# Nanobody variants against an alphaproteobacterial NAD-binding protein

Target, an NAD-binding protein from Alphaproteobacteria: MGQMVKVINNLMSVTALSIASEALVLATKAGLDPDILIEIVNSGSGSSNATMTKIPKFVLTRSFDFGFSIGLSAKDIRLCLEESDALGVPMIVGGAVRQLLTVAKSDLGADADLTEIIKPIEDWAGVTVAGGKARG

Starting nanobody (VHH), numbered sequentially along the chain: DVQLVESGGGLVQAGGSLGLSCAASGTDISDRRVGWYRQAPGKQREMVATSYVDVLTVYADSAKGRFTISRDNAKNTVYLQMNSLKPEDTAVYYCNYRRYDSKGIREDYWGQGTQVTVSS

Here is the predicted structure of the unmutated complex.
Amino acid sequence: MGQMVKVINNLMSVTALSIASEALVLATKAGLDPDILIEIVNSGSGSSNATMTKIPKFVLTRSFDFGFSIGLSAKDIRLCLEESDALGVPMIVGGAVRQLLTVAKSDLGADADLTEIIKPIEDWAGVTVAGGKARG
Amino acid sequence: DVQLVESGGGLVQAGGSLGLSCAASGTDISDRRVGWYRQAPGKQREMVATSYVDVLTVYADSAKGRFTISRDNAKNTVYLQMNSLKPEDTAVYYCNYRRYDSKGIREDYWGQGTQVTVSS
Repeated sequence: MGQMVKVINNLMSVTALSIASEALVLATKAGLDPDILIEIVNSGSGSSNATMTKIPKFVLTRSFDFGFSIGLSAKDIRLCLEESDALGVPMIVGGAVRQLLTVAKSDLGADADLTEIIKPIEDWAGVTVAGGKARG
Repeated sequence: DVQLVESGGGLVQAGGSLGLSCAASGTDISDRRVGWYRQAPGKQREMVATSYVDVLTVYADSAKGRFTISRDNAKNTVYLQMNSLKPEDTAVYYCNYRRYDSKGIREDYWGQGTQVTVSS
């Protein structure tokens, strides 16, 4: 029961980070300032723990030192999806998030920081998402 | 000691086909990203196809619809099937494997390359 709550929370948290990462790459490709985008998003309905904390603290700074690995996150997501299948709950969005984690793990390795999942997305788009301080 | 050995290159007429293989040793590539790159004379090395395990394959625009990357994990080998070859495909083809050290620094491994020459 407590383990189920943990893996559900981690699925929701990683999902928020995943979509925020894609949105930041899109915005950067379109010429938008990611610092400004995050400020606006955090004032509205698109806000999440990821846009309020992980993105500004670890992604826009390019520090990538959140302290939770892609490998551990992938394990939690796999466990969550296995349980959802056993209980007959289809998980379309969760399935897509699992695929992104698998891609990122294969590229960066299991020990890479979870906030680094933006990096394969950046590679595909040919951009780097950085805040004004990291751009220098 | 990680080693990549490309093979299967050669001379082929335009419109023809050629299959490349990359045998890896010293590491297990079954759960890792592997890519094919090429370098034509006087040009920068460019990505042709990248395989993210069995989840995603990314192709350069110049390769889409003509080239197929595939794997045989039992042989620790990656393949590039090239169809409808054009003179513009003439290049040395390289297999690429990457991993990250304990400090998070990327380590790229390349094979020796295999020459593909497409005559008009």

All structures and binding outcomes described here are computed predictions, not measurements.

## D31N/R32N/R99L

D31N/R32N/R99L ranks worse than the starting design, which remains the parent. In the binder's CDR1, Arg32 hydrogen-bonds to the backbone of target Ser106, whereas the shorter Asn32 only grazes that residue. Binder Arg33 also loses its backbone hydrogen bond to Ser106. Positions 31 and 99 make little or no contact in either form. A looser hold on the target backbone may explain the decline, despite new packing by binder Val53 and Val58.

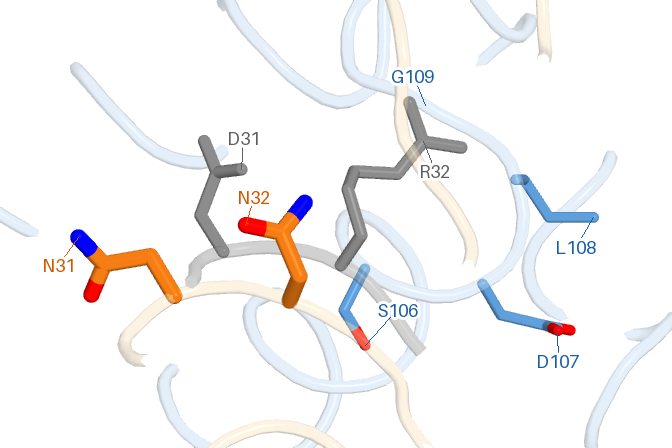
R32N and D31N near target Ser106 and Asp107, with old side chains in gray, new ones in orange and target residues in blue. Dashes in these pictures mark polar contacts in a single prediction; the text follows the consensus of the predictions, so the two can differ.

## V34M/L56M/Y100R

V34M/L56M/Y100R outperforms the parent in silico and replaces it. In CDR3, Tyr100 rests against target Leu108, while Arg100 forms a salt bridge with target Glu116, despite the nearby positive charge of target Lys119. In CDR2, Met56 keeps the leucine's contacts with target Val103 and Trp124, and position 34 stays off the interface. Binder Val58 now meets Trp124, and binder Arg32 gives up its hydrogen bond. The new charge pair is a plausible contributor, but the changes are not tested separately.

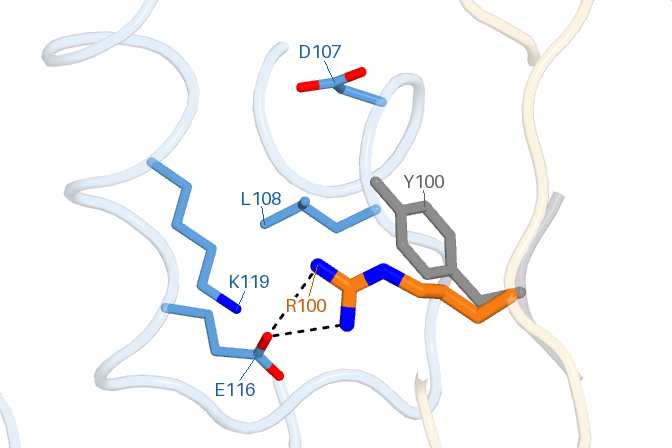
Y100R with target Leu108, Glu116 and Lys119.

## D31E/R32E/V53Y

D31E/R32E/V53Y ranks far worse than the parent and yields no reliable model of the complex. All three original residues sit at the rim, lightly touching target Ser106 or its neighbors. Glu32 would put a negative charge near target Asp107, and Tyr53 would add a large ring beside target Thr102. Either could be unfavorable, though such faint original contacts say little about the cause.

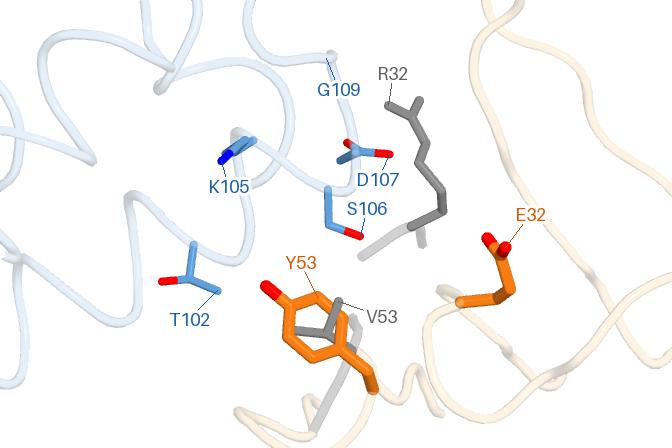
V53Y and R32E near target Thr102, Ser106 and Asp107.

## V55E/R98T/R100E

V55E/R98T/R100E is predicted to diminish binding sharply, and its placement on the target is uncertain. In the parent, binder Arg98 pairs with target Asp107 and Asp123, and binder Arg100 with target Glu116. The variant removes both positive charges and sets a glutamate opposite Glu116. It also puts a charge where binder Val55 lies against target Gln99, Thr102 and Val103. Poor charge matching is a likely explanation.

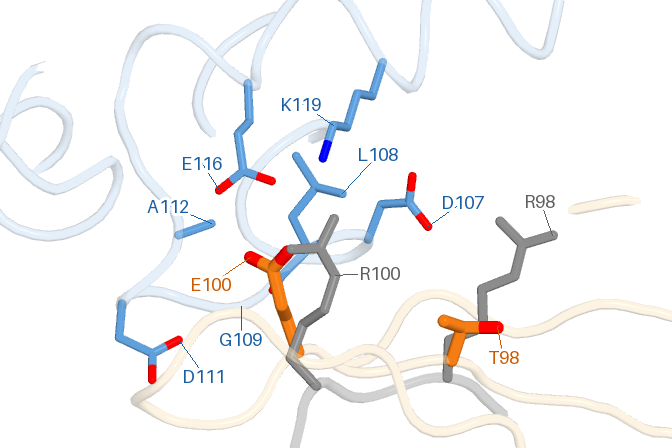
R100E and R98T, laid onto the parent's pose, near target Asp107, Glu116 and Lys119.

## R32N/M56L/V58I

R32N/M56L/V58I underperforms the parent by a wide margin in silico. Leu56 still meets target Val103 and Trp124, Ile58 still meets Trp124, and Asn32 retains a light touch on target Ser106. Binder Arg106 even gains a salt bridge with target Asp107 and contact with target Leu108. The contacts do not explain this result.

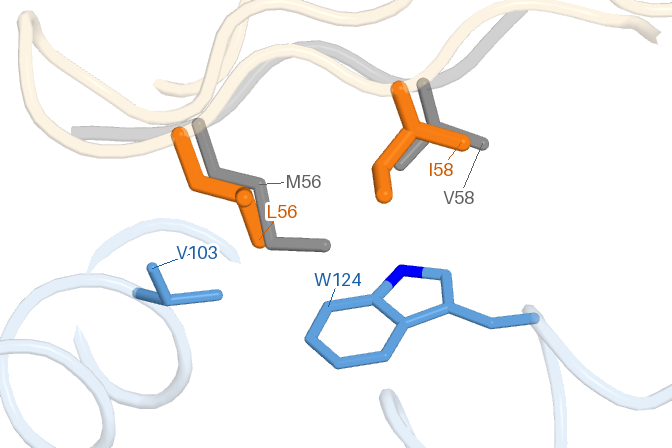
M56L and V58I beside target Val103 and Trp124.

## R32G/M56F/V58I

R32G/M56F/V58I is predicted to bind far worse than the parent, with no dependable docking arrangement. The binder's flexible Met56 lies against target Val103 and Trp124, where a rigid phenylalanine may fit less readily. Gly32 removes a rim side chain and may loosen CDR1. Ile58 is shared with the preceding variant, but both also lose Arg32, so its own effect is unresolved.

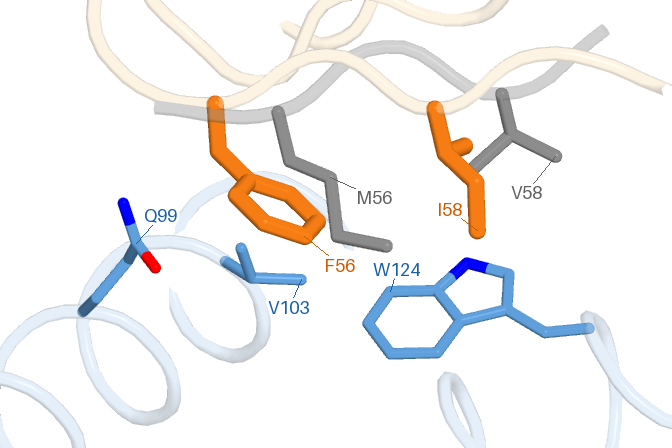
M56F and V58I near target Gln99, Val103 and Trp124.

## R32K/V53T/R100Y

R32K/V53T/R100Y ranks far below the parent. The binder's Lys32 and Thr53 remain peripheral, like the residues they replace. Restoring Tyr100 trades the salt bridge with target Glu116 for packing against target Asp107 and Leu108, and binder Arg98 loses its bridge to Asp107. This suggests that the acidic surface is better served by charge pairing than by an aromatic ring at position 100.

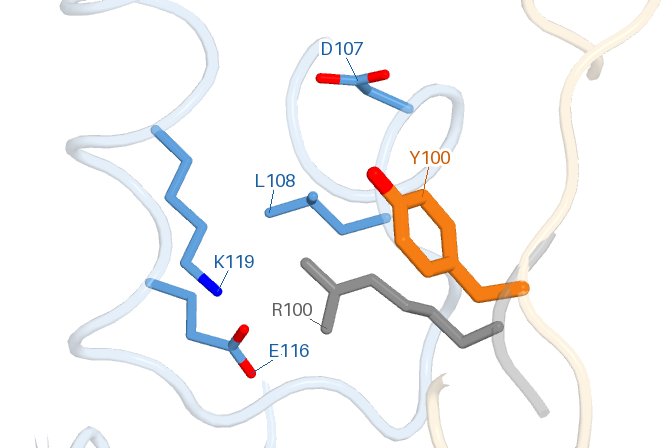
R100Y with target Asp107, Leu108, Glu116 and Lys119.

## R33Y/V55F/R100K

R33Y/V55F/R100K is predicted to diminish binding greatly, and no trustworthy complex emerges. In the parent, binder Arg33 combines a backbone hydrogen bond to target Ser106 with a salt bridge to target Asp107, which tyrosine cannot form. Phe55 may crowd the target helix at Gln99, Thr102 and Val103. Lys100 preserves the charge facing target Glu116, but whether it can stand in for arginine is unclear in this company.

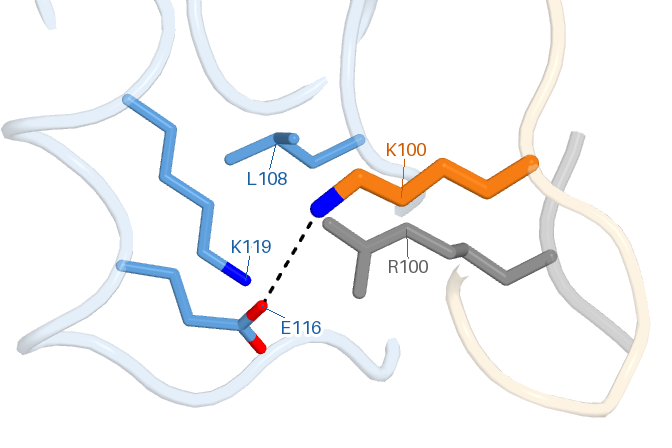
R100K near target Leu108, Glu116 and Lys119.

## R33L/Y52S/R98Y

R33L/Y52S/R98Y falls far short of the parent in silico and cannot be placed reliably. Binder Arg33 and Arg98 both pair with target Asp107 in the parent, and both become neutral. In CDR2, Tyr52 lies against target Val103, Asp107 and Trp124 and hydrogen-bonds to Trp124, a span too great for serine. The variant probably strips out much of the center of the interface.

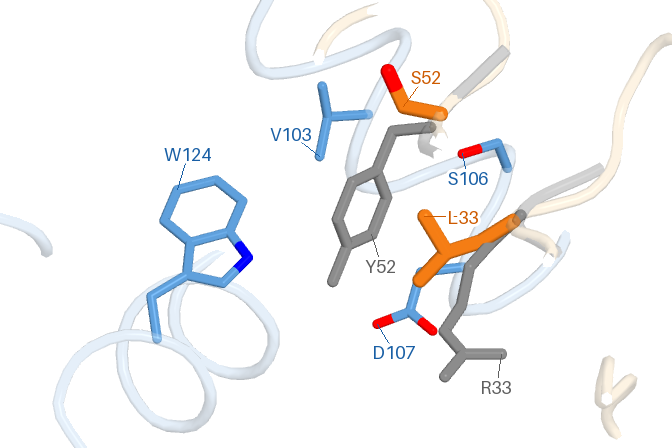
Y52S and R33L, laid onto the parent's pose, near target Val103, Ser106, Asp107 and Trp124.

## R32W/R33F/Y52W

R32W/R33F/Y52W ranks far worse, leaving the binding geometry unresolved. Aromatic rings replace the adjacent CDR1 arginines, removing the salt bridge from binder Arg33 to target Asp107. Trp52 is bulkier than tyrosine and lacks the hydroxyl suited to hydrogen bonding with target Trp124. Extra hydrophobic area appears to be a poor substitute for these polar interactions.

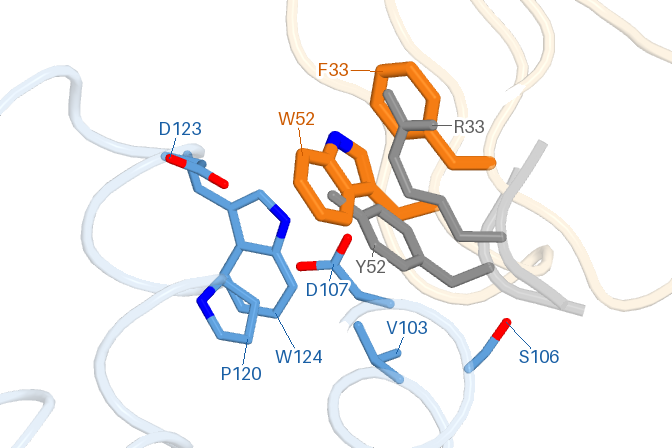
Y52W and R33F near target Val103, Asp107 and Trp124.

## Y52F/V55A/V58L

Y52F/V55A/V58L is predicted to bind much worse than the parent, with no credible bound arrangement. Each change is chemically modest. Phe52 keeps the ring but drops the hydroxyl, Ala55 offers less surface to target Gln99, Thr102 and Val103, and Leu58 reshapes a side chain that touches target Trp124. Together they suggest that CDR2 needs a precise fit, possibly including the tyrosine's hydrogen bond to Trp124.

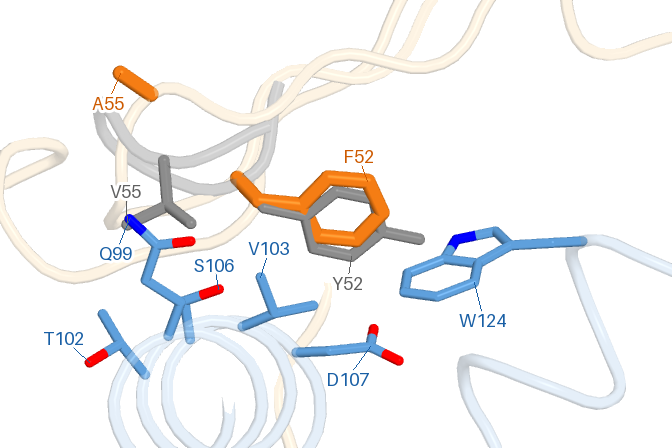
Y52F and V55A, laid onto the parent's pose, near target Gln99, Thr102, Val103 and Trp124.

## R32T/Y52H/R100D

R32T/Y52H/R100D underperforms heavily in silico and gives no convincing complex. Asp100 turns the salt-bridge partner of target Glu116 into a like charge. His52 has a smaller, more polar ring than the tyrosine that covers target Val103 and Trp124, and Thr32 removes a positive charge from the rim. Repulsion and poorer packing could both contribute.

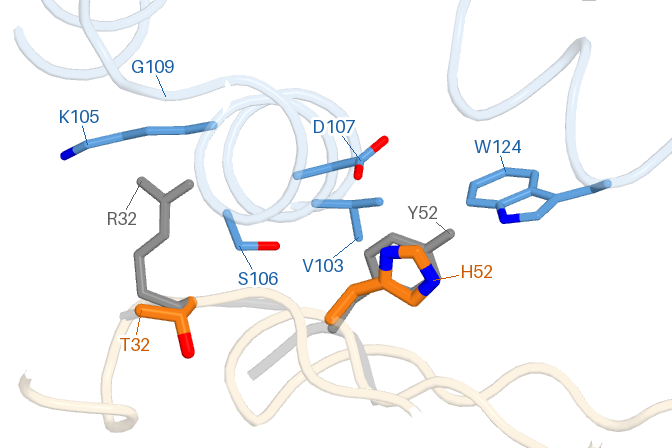
Y52H and R32T, laid onto the parent's pose, near target Val103, Ser106, Asp107 and Trp124.

## D31E/G104H/I105E

D31E/G104H/I105E is predicted to boost binding and becomes the parent. The new residues make little contact: Glu31 brushes target Ser106 as the aspartate did, His104 just reaches target Glu116, and Glu105 has no lasting partner. Nearby, binder Arg106 gains a salt bridge with target Asp107 and contact with target Leu108, while binder Met56 loses target Val103. The CDR3 changes may act by adjusting the loop's shape. However, R32N/M56L/V58I gains the same Arg106 contacts and fares poorly, so these alone do not account for the improvement.

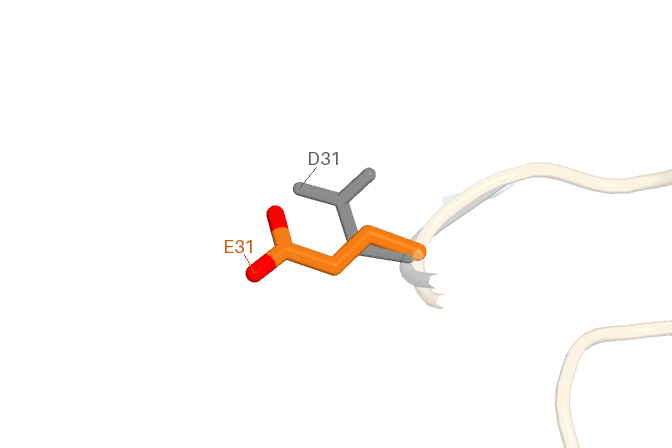
D31E, with no target residue close enough to be drawn.

## R33N/Y52W/R106D

R33N/Y52W/R106D ranks far worse than the new parent, and the binder shifts on the target. Asn33 hydrogen-bonds to target Val103 and Ser106 but forfeits the salt bridge with target Asp107. Trp52 extends its packing to target Pro120 yet loses the hydrogen bond to target Trp124. Binder Arg106 pairs with target Asp107 and Asp123 in the parent, whereas Asp106 disengages. Binder Arg100 also loses its bridge to target Glu116. The added packing and hydrogen bonds seem insufficient to offset the lost charge pairs.

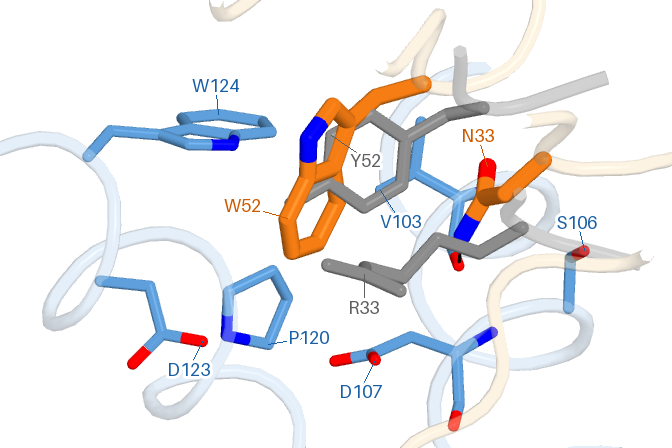
Y52W and R33N with target Val103, Ser106, Asp107, Pro120 and Trp124.

## R32K/V55T/R106W

R32K/V55T/R106W is predicted to weaken binding severely, and its position on the target is indeterminate. Trp106 cannot reproduce the binder arginine's salt bridges with target Asp107 and Asp123. Thr55 resembles valine in shape but brings a hydroxyl to the contact with target Gln99, Thr102 and Val103. Lys32 keeps the charge at the rim. As in the preceding variant, losing binder Arg106 is a plausible cost, though not an isolated one.

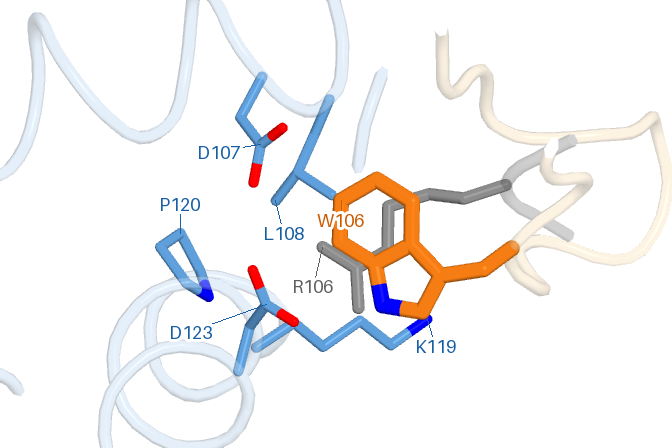
R106W near target Asp107, Leu108, Lys119 and Asp123.

## V53A/V58F/D101L

V53A/V58F/D101L ranks better than the parent and is carried forward. Phe58 keeps the valine's contact with target Trp124, and its ring may suit the indole better. Ala53 stays peripheral, and position 101 makes no persistent contact before or after. Binder Val55 gains a backbone hydrogen bond to target Gln99 and cedes target Val103 to binder Met56. Binder Arg100 adds packing against target Glu116, while binder Arg98 loses its bridge to target Asp107. The gain may reflect this resettling, and no single change can be credited.

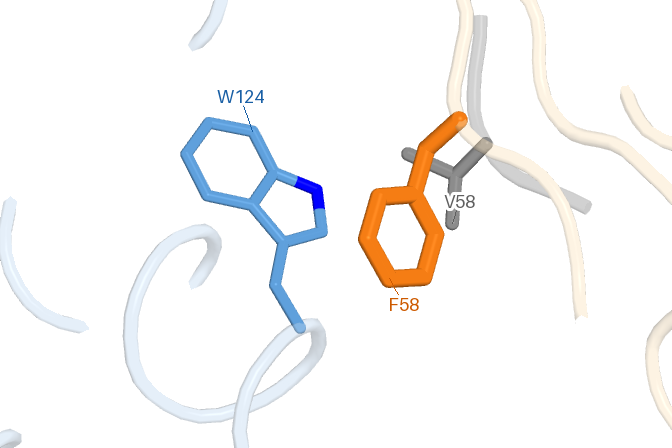
V58F beside target Trp124.

## Final design

The best design combines V34M/L56M/Y100R, D31E/G104H/I105E and V53A/V58F/D101L. It ranks far better than the starting nanobody, and its interface is predicted with confidence.

Final sequence: DVQLVESGGGLVQAGGSLGLSCAASGTDISERRMGWYRQAPGKQREMVATSYADVMTFYADSAKGRFTISRDNAKNTVYLQMNSLKPEDTAVYYCNYRRRLSKHEREDYWGQGTQVTVSS

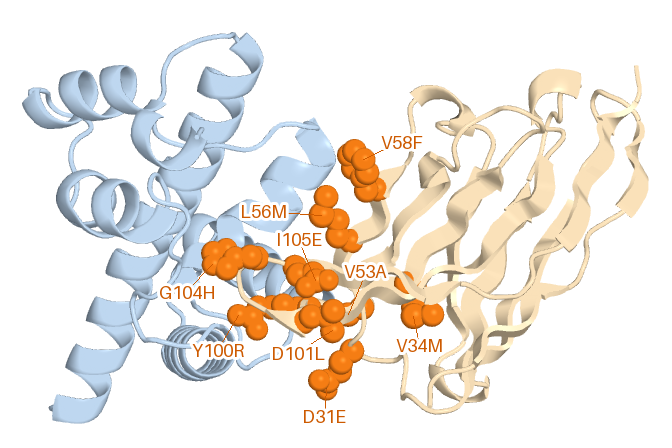
The final complex, with the target in pale blue, the binder in pale orange and side chains that differ from the start as orange spheres.

## What the target wants from a binder

The predictions favor positive side chains facing the target's acidic residues. Binder Arg33 pairs with Asp107, Arg98 with Asp123, Arg106 with both, and Arg100 with Glu116. Arg33 also hydrogen-bonds through its backbone to target Ser106, and binder Lys103 adds hydrogen bonds to target Phe64 and Lys119.

The target's helical surface around Val103 and Trp124 favors closely fitted, largely hydrophobic CDR2 residues. Binder Tyr52 supplies both packing and a hydrogen bond to Trp124. The compact Val55 meets target Gln99 and Thr102, the flexible Met56 spans Val103 and Trp124, and Phe58 rests against Trp124.

The predictions disfavor neutral or acidic replacements for the salt-bridging arginines, and every variant that alters binder Tyr52 or Val55 ranks far worse. Replacing binder Arg32 also always accompanies a decline, although its sparse contacts do not show why. Because changes always come in groups, these preferences are inferred from recurring patterns. The favored variants retain binder Arg32, Arg33, Tyr52, Val55, Arg98 and Arg106 and vary the positions around them.